The target was a ClbS/DfsB family four-helix bundle protein from Pseudomonadota: MAIPASKNELIEAINKNYALLAKKLAAVPAQKVFQPIMEGHAKGTTMSVAQLVSYLIGWGELVLSWHKKEAHGNEIVFPEVGFKWNELGKLAQKFYCDYQDINDYKVLLQRLENNKNEIIKLIEGLNDHDLYGTDWCEKYTRGRMIQLNTSSPYKNATGRLATLLKTIGT

The starting binder was a 116-residue nanobody: QLQLVESGGGLVQAGGSLRLSCTASGSAFAMGWFRQGPGKEREFVAYIDVEVSETYYADSVKGRFTISRDNAKNTLYLQMNSLKSEDTAVYYCAAARGMNSMFDVWGKGTRVTVSS

Backbone model:
């Protein structure tokens, strides 16, 4: 898939990759979703499907948070205050913890869908120039930053889930 | 399947220089160098964001080491100058496949020994 270069292409990429992800997430047996049976984001660690979902919600909410800070005239510290781009293992752990109290897989999946819908609403309120007309984070455009932290992680997670589903035979 | 192959390690006198290379079999979002000294945990050295060519260094190597990339050869370099005994380690090339992913593809490493 080519890198999105317009508002419509960005929305299409997010919705397509989300739909594929959602299909895989629905296929995971309910009794497995909180078991640490996946390779974790940090080398040598494990995670559950629920932690993978929490990770995706965390990144998607961070995208919304960047835009909220911008709208209020506040400085954005990328990726997040207290974290550098070479500390993403620590940030992943934070995201696992942020949603650890959600013990219902359906509720967790609804949080992810709500986040995806809010990201689509965000994009719908922007035009092509807002998304691709200027650099926004270093040399990345806004649209590229949204895509790299939403549809790209959705695609990566879909691949991880496909591997899991093959391994557990269902 | 992304594969990373390091080369250029060896024995060098303190104060000397050495250049490490890492050839990648495919594309990555970021590439970097990590090292593991004797009895120590693996530590970050430097990385480059491939798309925008931004570079990042650990404080311990800043000003002495330079990371760079040859896009045509799909090869990552680490130029190590003013080497110290504490730079003795196995150096690993690593790659990240997305902006928000950790370095999850690793080479086998190349040994650097800095003698007094």
């Amino acid at each position: 898939m080519a890198i999105p270069a317009s508002k419509n292409e960005l929305i299409e990429a997010i919705n397509k990759n989300y739909a594929l992800l959602a299909k895989k997430l629905a296929a995971v047996p309910a009794q497995k979703v909180f078991q640490p049976i996946m390779e974790g984001h940090a080398k040598g660690t494990t995670m559950s499907v629920a932690q993978l979902v929490s990770y995706l919600i965390g990144w998607g909410e961070l995208v919304l948070s960047w835009h909220k800070k911008e709208a209020h005239g506040n400085e954005i510290v990328f990726p997040e205050v207290g974290f550098k781009w070479n500390e993403l293992g620590k940030l992943a752990q934070k995201f696992y913890c942020d949603y650890q109290d959600i013990n219902d897989y359906k509720v967790l999946l609804q949080r992810l869908e709500n986040n995806k819908n809010e990201i689509i609403k965000l994009i719908e309120g922007l035009n092509d120039h807002d998304l691709y007309g200027t650099d926004w984070c270093e040399k990345y455009t806004r649209g590229r930053m949204i895509q790299l932290n939403t549809s790209s992680p959705y695609k990566n997670a879909t691949g991880r889930l496909a591997t899991l589903l093959k391994t557990i035979g269902t | 399947q992304l594969q990373l192959v390091e080369s250029g390690g060896g024995l060098v006198q303190a104060g000397g220089s050495l250049r490490l290379s890492c050839t990648a079999s495919g594309s990555a979002f970021a590439m970097g160098w990590f090292r593991q000294g004797p009895g120590k945990e693996r530590e970050f050295v430097a990385y480059i964001d491939v798309e925008v060519s931004e570079t990042y260094y650990a404080d311990s190597v800043k000003g002495r080491f330079t990371i760079s990339r040859d896009n045509a050869k799909n090869t990552l370099y680490l130029q190590m100058n003013s080497l110290k005994s504490e730079d003795t380690a196995v150096y690993y090339c690593a790659a990240a496949r997305g902006m928000n992913s950790m370095f999850d593809v690793w080479g086998k490493g190349t040994r650097v020994t800095v003698s007094s």

The site combined target helices, bearing Tyr55, Trp59, Arg144, Met145, Leu148 and Asn149, with loops bearing His41, Trp85, Glu138 and Tyr140. The binder's CDR1 and CDR2 loops gathered around target Tyr140, while CDR3 reached across the helices. Numbering is sequential along each chain and follows no antibody scheme. All structures and outcomes were computed, not measured.

## Trial 1: Met99Trp

Binder Met99, in CDR3, lay against target Trp85, Tyr140, Met145 and Leu148. Introduced into the starting design, Met99Trp produced a predicted loss in binding. The variant could not be placed reliably, but the indole may have been too bulky for this hydrophobic patch.

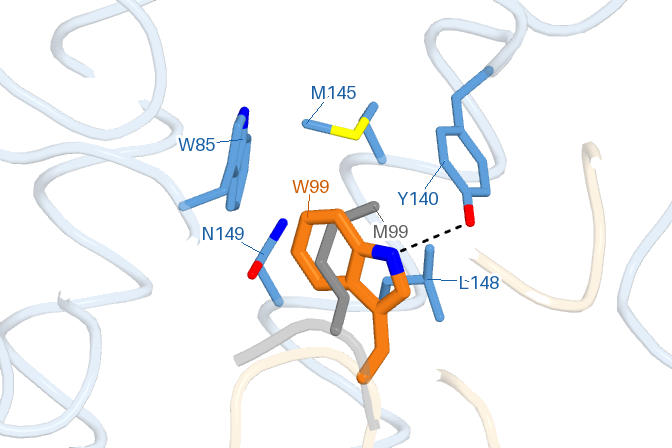
Met99Trp, with the old side chain gray, the new one orange, and target residues including Trp85, Tyr140 and Leu148 blue. Throughout, dashed lines are the polar contacts of just the one model drawn; the text goes by what most predictions agree on, which may be fewer bonds.

## Trial 2: Phe29Lys

Binder Phe29, in CDR1, rested on target Tyr140 and Leu148. The computed verdict on Phe29Lys was an impaired binder. No dependable structure emerged, though a flexible, charged chain was probably a poor substitute for a ring beside these largely nonpolar partners.

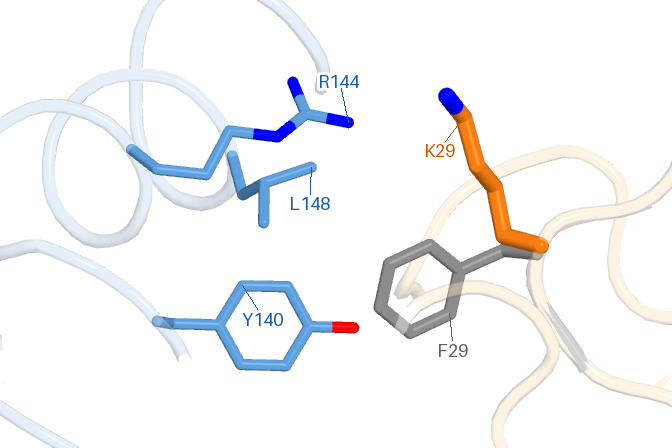
Phe29Lys laid onto the earlier design's pose, beside target Tyr140, Arg144 and Leu148.

## Trial 3: Glu54Thr

Binder Glu54, in CDR2, sat near another negative charge, target Glu138. Given Glu54Thr, the nanobody was predicted to bind better. Threonine only grazed Glu138, so the gain probably came from relieving repulsion. The mutation was carried forward.

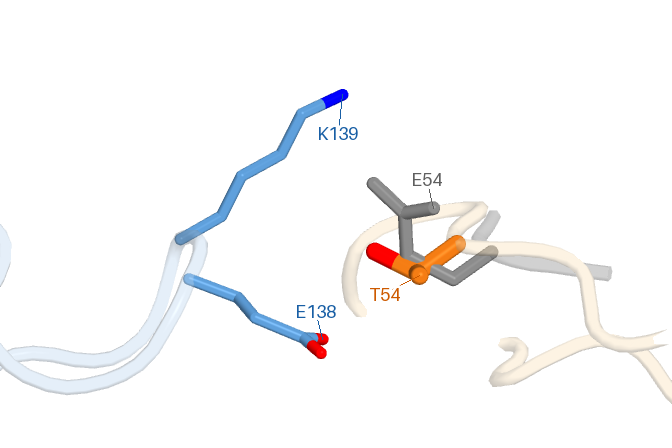
Glu54Thr beside target Glu138 and Lys139.

## Trial 4: Asn100Leu

Binder Asn100, in CDR3, made a backbone hydrogen bond to target Tyr55, hydrogen-bonded to Asn149, and touched Trp59 and Pro153. For the Asn100Leu variant, predicted binding deteriorated sharply. Its contacts were uncertain, but leucine is similar in size and lacks the amide, which suggested that polarity mattered here.

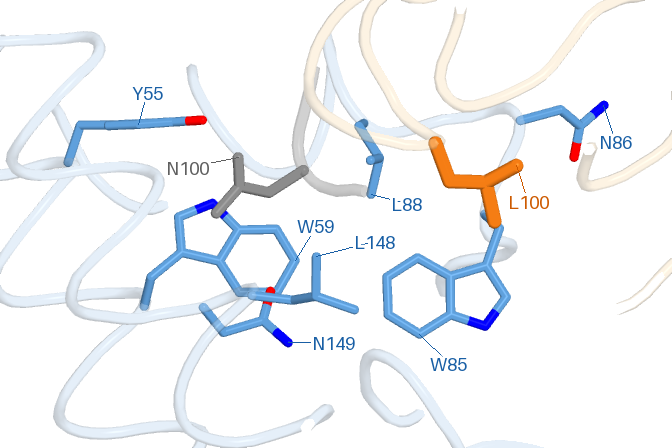
Asn100Leu laid onto the earlier design's pose, near target Tyr55, Trp59 and Asn149.

## Trial 5: Phe29Tyr and Met102Val

Binder Phe29 touched target Tyr140 and Leu148, while CDR3's Met102 met target His41, Ala42, Leu88 and Gly89. The binder bearing Phe29Tyr and Met102Val was predicted to engage far less tightly than the best design so far. No trustworthy pose resulted. The added hydroxyl, valine's shorter reach, or both could have been responsible.

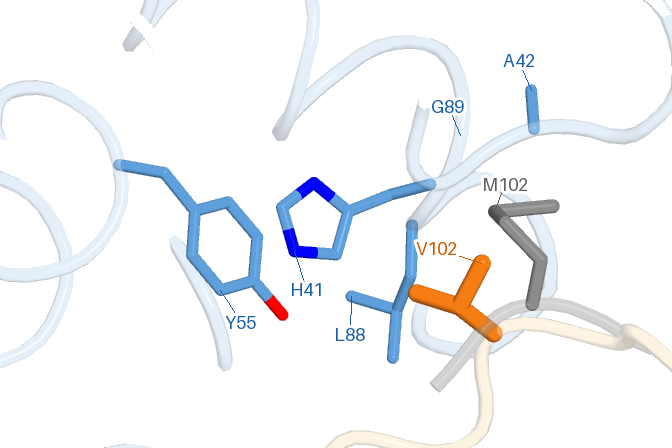
Met102Val among target His41, Ala42, Leu88 and Gly89.

## Trial 6: Ala30Trp and Gly98Glu

Neither Ala30 in CDR1 nor Gly98 in CDR3 touched the target consistently. Introduced into the best design so far, Ala30Trp and Gly98Glu produced a predicted gain in binding. The tryptophan met target Trp85, and the glutamate target Asn156. Binder Phe103 also reached target Asn86, while binder Asn100 left target Pro153. The larger side chains probably widened the interface, though neither could be credited alone. Both were kept.

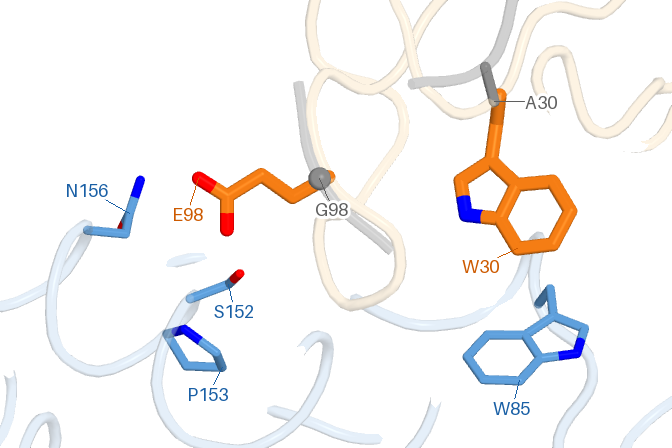
Ala30Trp and Gly98Glu with target Trp85, Pro153 and Asn156.

## Trial 7: Asn100Pro

Binder Asn100 still had its backbone hydrogen bond to target Tyr55 and leaned on Trp59. The computed verdict on Asn100Pro was a severely impaired binder, with no reliable placement. Proline lacks a backbone NH and restricts the chain, so it may have broken that bond or distorted the loop.

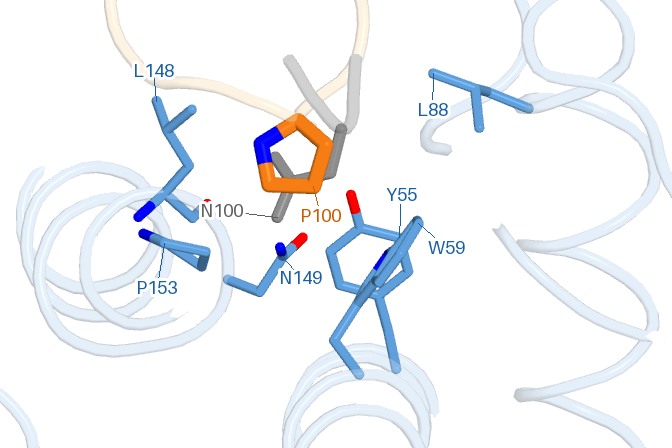
Asn100Pro near target Tyr55, Trp59 and Asn149.

## Trial 8: Phe29Met

Binder Phe29 spanned target Tyr140 and Leu148. Given Phe29Met, the nanobody was expected to bind much worse. Methionine reached Leu148 but not Tyr140. Hydrophobicity alone seemed insufficient, perhaps because the rigid ring also supported the loop's shape.

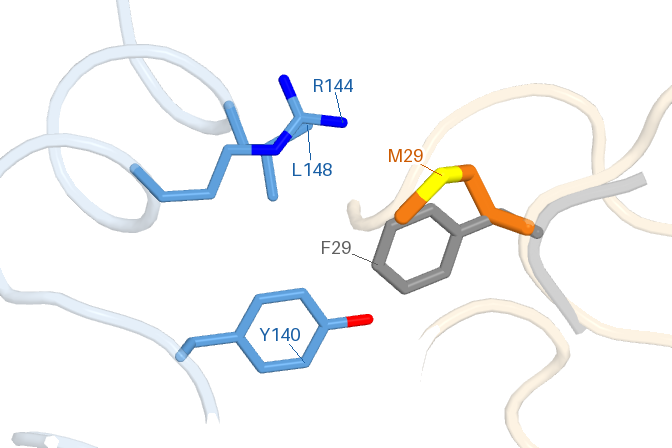
Phe29Met beside target Tyr140, Arg144 and Leu148.

## Trial 9: Asp49Glu

Binder Asp49, in CDR2, lay against target Tyr140 and hydrogen-bonded to it. For the Asp49Glu variant, modelled binding deteriorated greatly. Glutamate kept both interactions, so the contacts did not explain the loss. Its extra methylene may have strained a close fit.

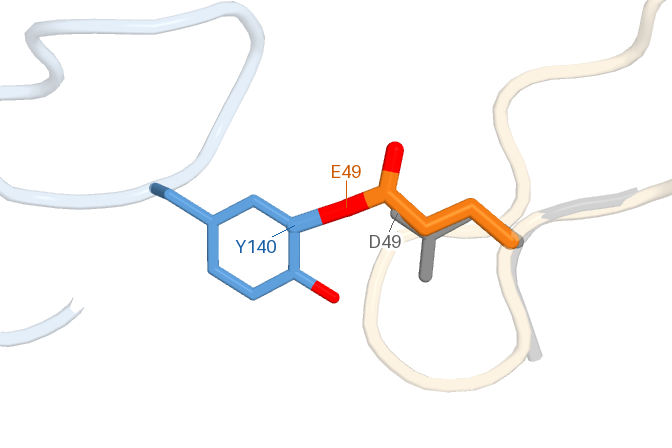
Asp49Glu beside target Tyr140.

## Trial 10: Phe29Val

Phe29Val replaced the binder ring that contacted target Tyr140 and Leu148. The variant was predicted to engage far less tightly than the best design so far. Its pose was unresolved, but short, branched valine probably could not fill the ring's space.

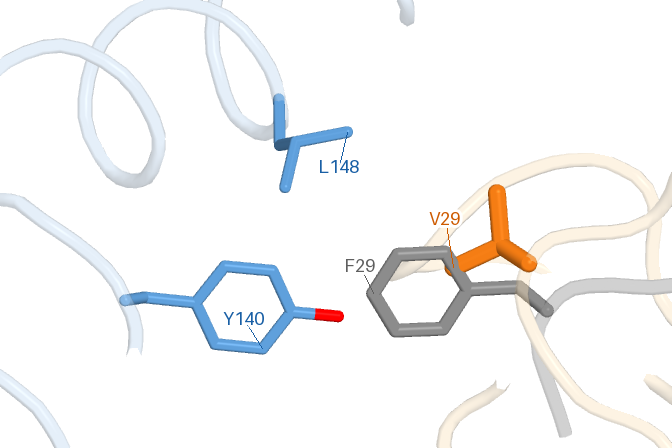
Phe29Val beside target Tyr140 and Leu148.

## Trial 11: Tyr47Pro

Binder Tyr47, at the edge of CDR2, touched target Trp85 and Asn86 and hydrogen-bonded to the Trp85 backbone. Introducing Tyr47Pro produced a large predicted loss in binding. No convincing complex was obtained. Proline may have disrupted the underlying strand as well as removing the long side chain.

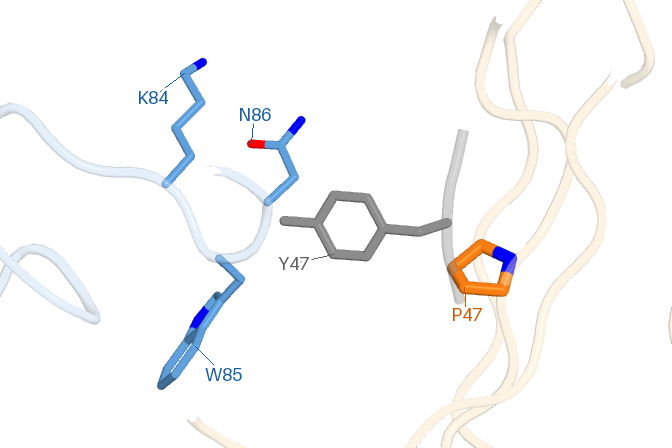
Tyr47Pro beside target Lys84, Trp85 and Asn86.

## Trial 12: Asn100Gln and Ser101Met

Binder Asn100 contacted target Tyr55 and Trp59, while its neighbor Ser101 brushed target Leu88. The computed verdict on Asn100Gln with Ser101Met was a severely impaired binder. Glutamine kept those contacts and hydrogen-bonded to target Asn149 and the Leu148 backbone, while methionine skimmed target Leu88, Asn156 and Arg160. However, binder Phe44 and Met102 lost target Asn86 and His41, respectively. Either longer side chain may have shifted the binder at a cost the hydrogen bonds could not offset.

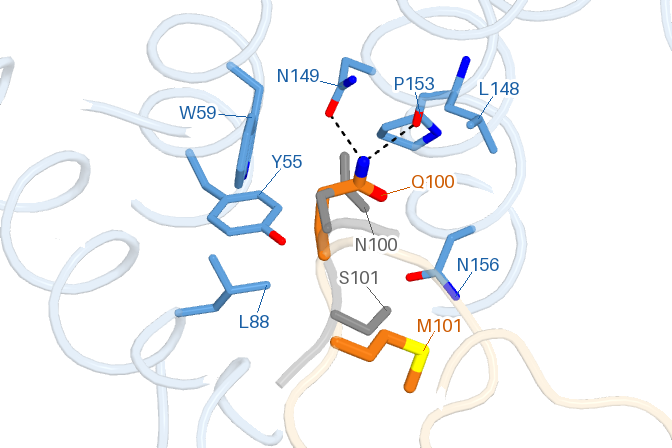
Asn100Gln and Ser101Met among target Tyr55, Trp59, Leu88 and Asn149.

## Trial 13: Met99Phe

Binder Met99 occupied the patch formed by target Trp85, Tyr140, Met145 and Leu148. Given Met99Phe, the nanobody was predicted to bind better. Phenylalanine kept these partners and added target Asn149. Binder Glu98 gained a salt bridge to target Arg160, although binder Phe29 and Phe44 lost target Tyr140 and Asn86, respectively. A single ring probably filled the patch better than methionine without tryptophan's bulk. The mutation was kept.

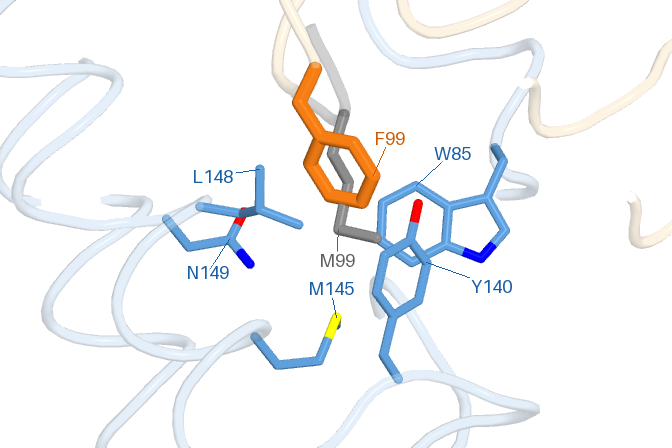
Met99Phe among target Trp85, Tyr140, Met145, Leu148 and Asn149.

## Trial 14: Trp30Tyr and Asn100Pro

Binder Trp30 rested on target Trp85, while binder Asn100 hydrogen-bonded to target Tyr55 and Asn149 and touched Trp59. With Trp30Tyr and Asn100Pro, predicted binding deteriorated steeply, and the new contacts could not be established. Proline had been very costly alone and probably sufficed to explain this, leaving tyrosine's effect unknown.

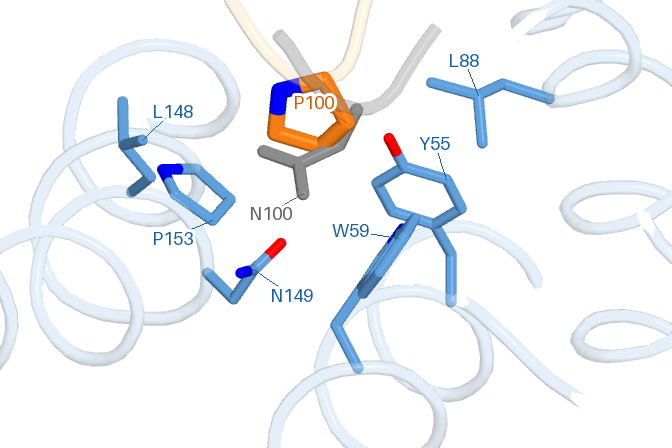
Asn100Pro among target Tyr55, Trp59, Leu148 and Asn149.

## Trial 15: Glu51Phe

Binder Glu51, in CDR2, lay against target Tyr140 and formed a salt bridge with Arg144. The binder bearing Glu51Phe was expected to engage less tightly than the best design so far. The ring lost the salt bridge and scarcely reached Tyr140, apparently offering little in return for the charge pair.

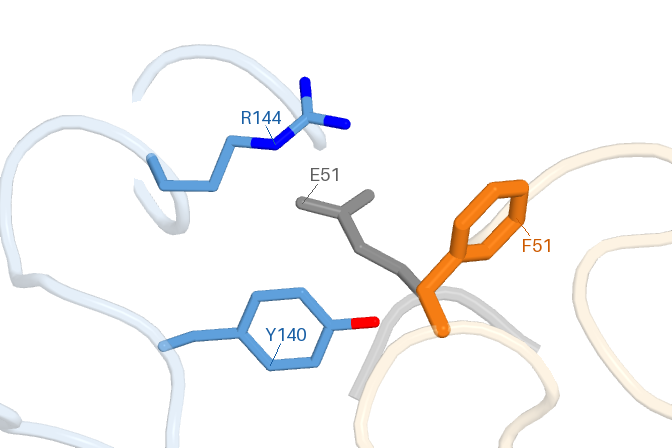
Glu51Phe beside target Tyr140 and Arg144.

## Trial 16: Tyr47Met

Binder Tyr47 touched target Trp85 and Asn86, now hydrogen-bonding to the Asn86 backbone. Introduced into the best design so far, Tyr47Met produced a predicted gain in binding. Methionine kept both partners without the hydrogen bond, and binder Phe44 replaced Phe103 against target Asn86. A flexible chain may have fitted this target loop more comfortably. The mutation was kept.

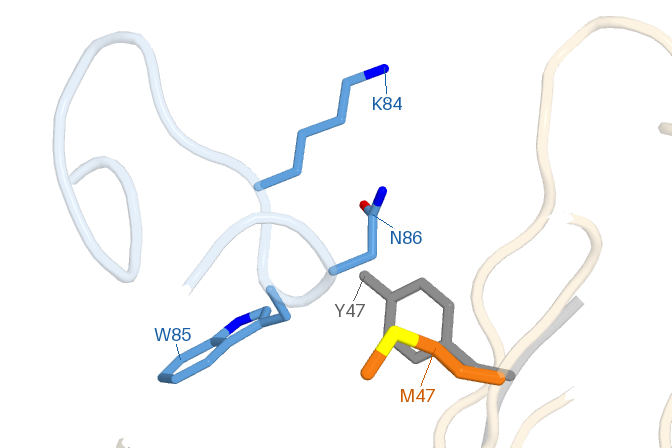
Tyr47Met beside target Lys84, Trp85 and Asn86.

## The resulting design and the target's preferences

The best design overall combined Ala30Trp, Tyr47Met, Glu54Thr, Gly98Glu and Met99Phe: QLQLVESGGGLVQAGGSLRLSCTASGSAFWMGWFRQGPGKEREFVAMIDVEVSTTYYADSVKGRFTISRDNAKNTLYLQMNSLKSEDTAVYYCAAAREFNSMFDVWGKGTRVTVSS

It was predicted to bind far better than the start, with a confidently modelled interface.

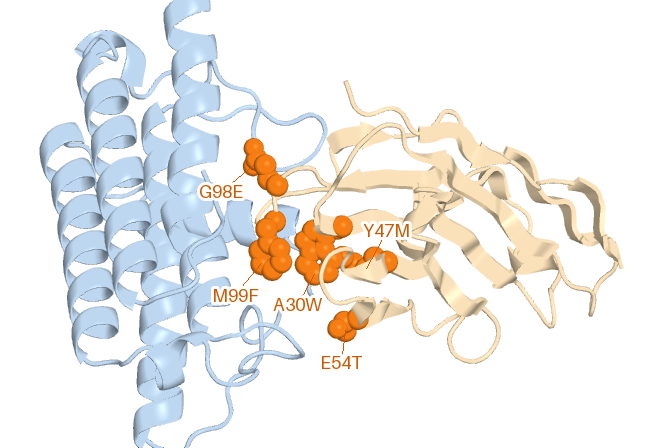
The whole final complex, with the target pale blue, the binder pale orange, and side chains that differ from the start as orange spheres.

The predictions favored a hydrophobic center of carefully matched size. Binder position 99 did best with phenylalanine against target Trp85, Tyr140, Met145 and Leu148. Binder Phe29 outranked every replacement tried, although it ultimately touched only target Leu148. Around target Trp85, the favored binder residues were Met47 and Trp30, the latter introduced only together with Glu98.

At the polar positions, the predictions favored binder Asn100 for hydrogen bonds to target Tyr55, Asn149 and the Leu148 backbone, and the short binder Asp49 against target Tyr140. They also favored complementary charges, with binder Glu51 and Glu98 facing target Arg144 and Arg160, and neutral binder Thr54 beside target Glu138.

In the binder, they argued against proline at 47 or 100, leucine at 100, tryptophan at 99, a longer acid at 49, a negative charge at 54, and giving up either the ring at 29 or the salt bridge at 51.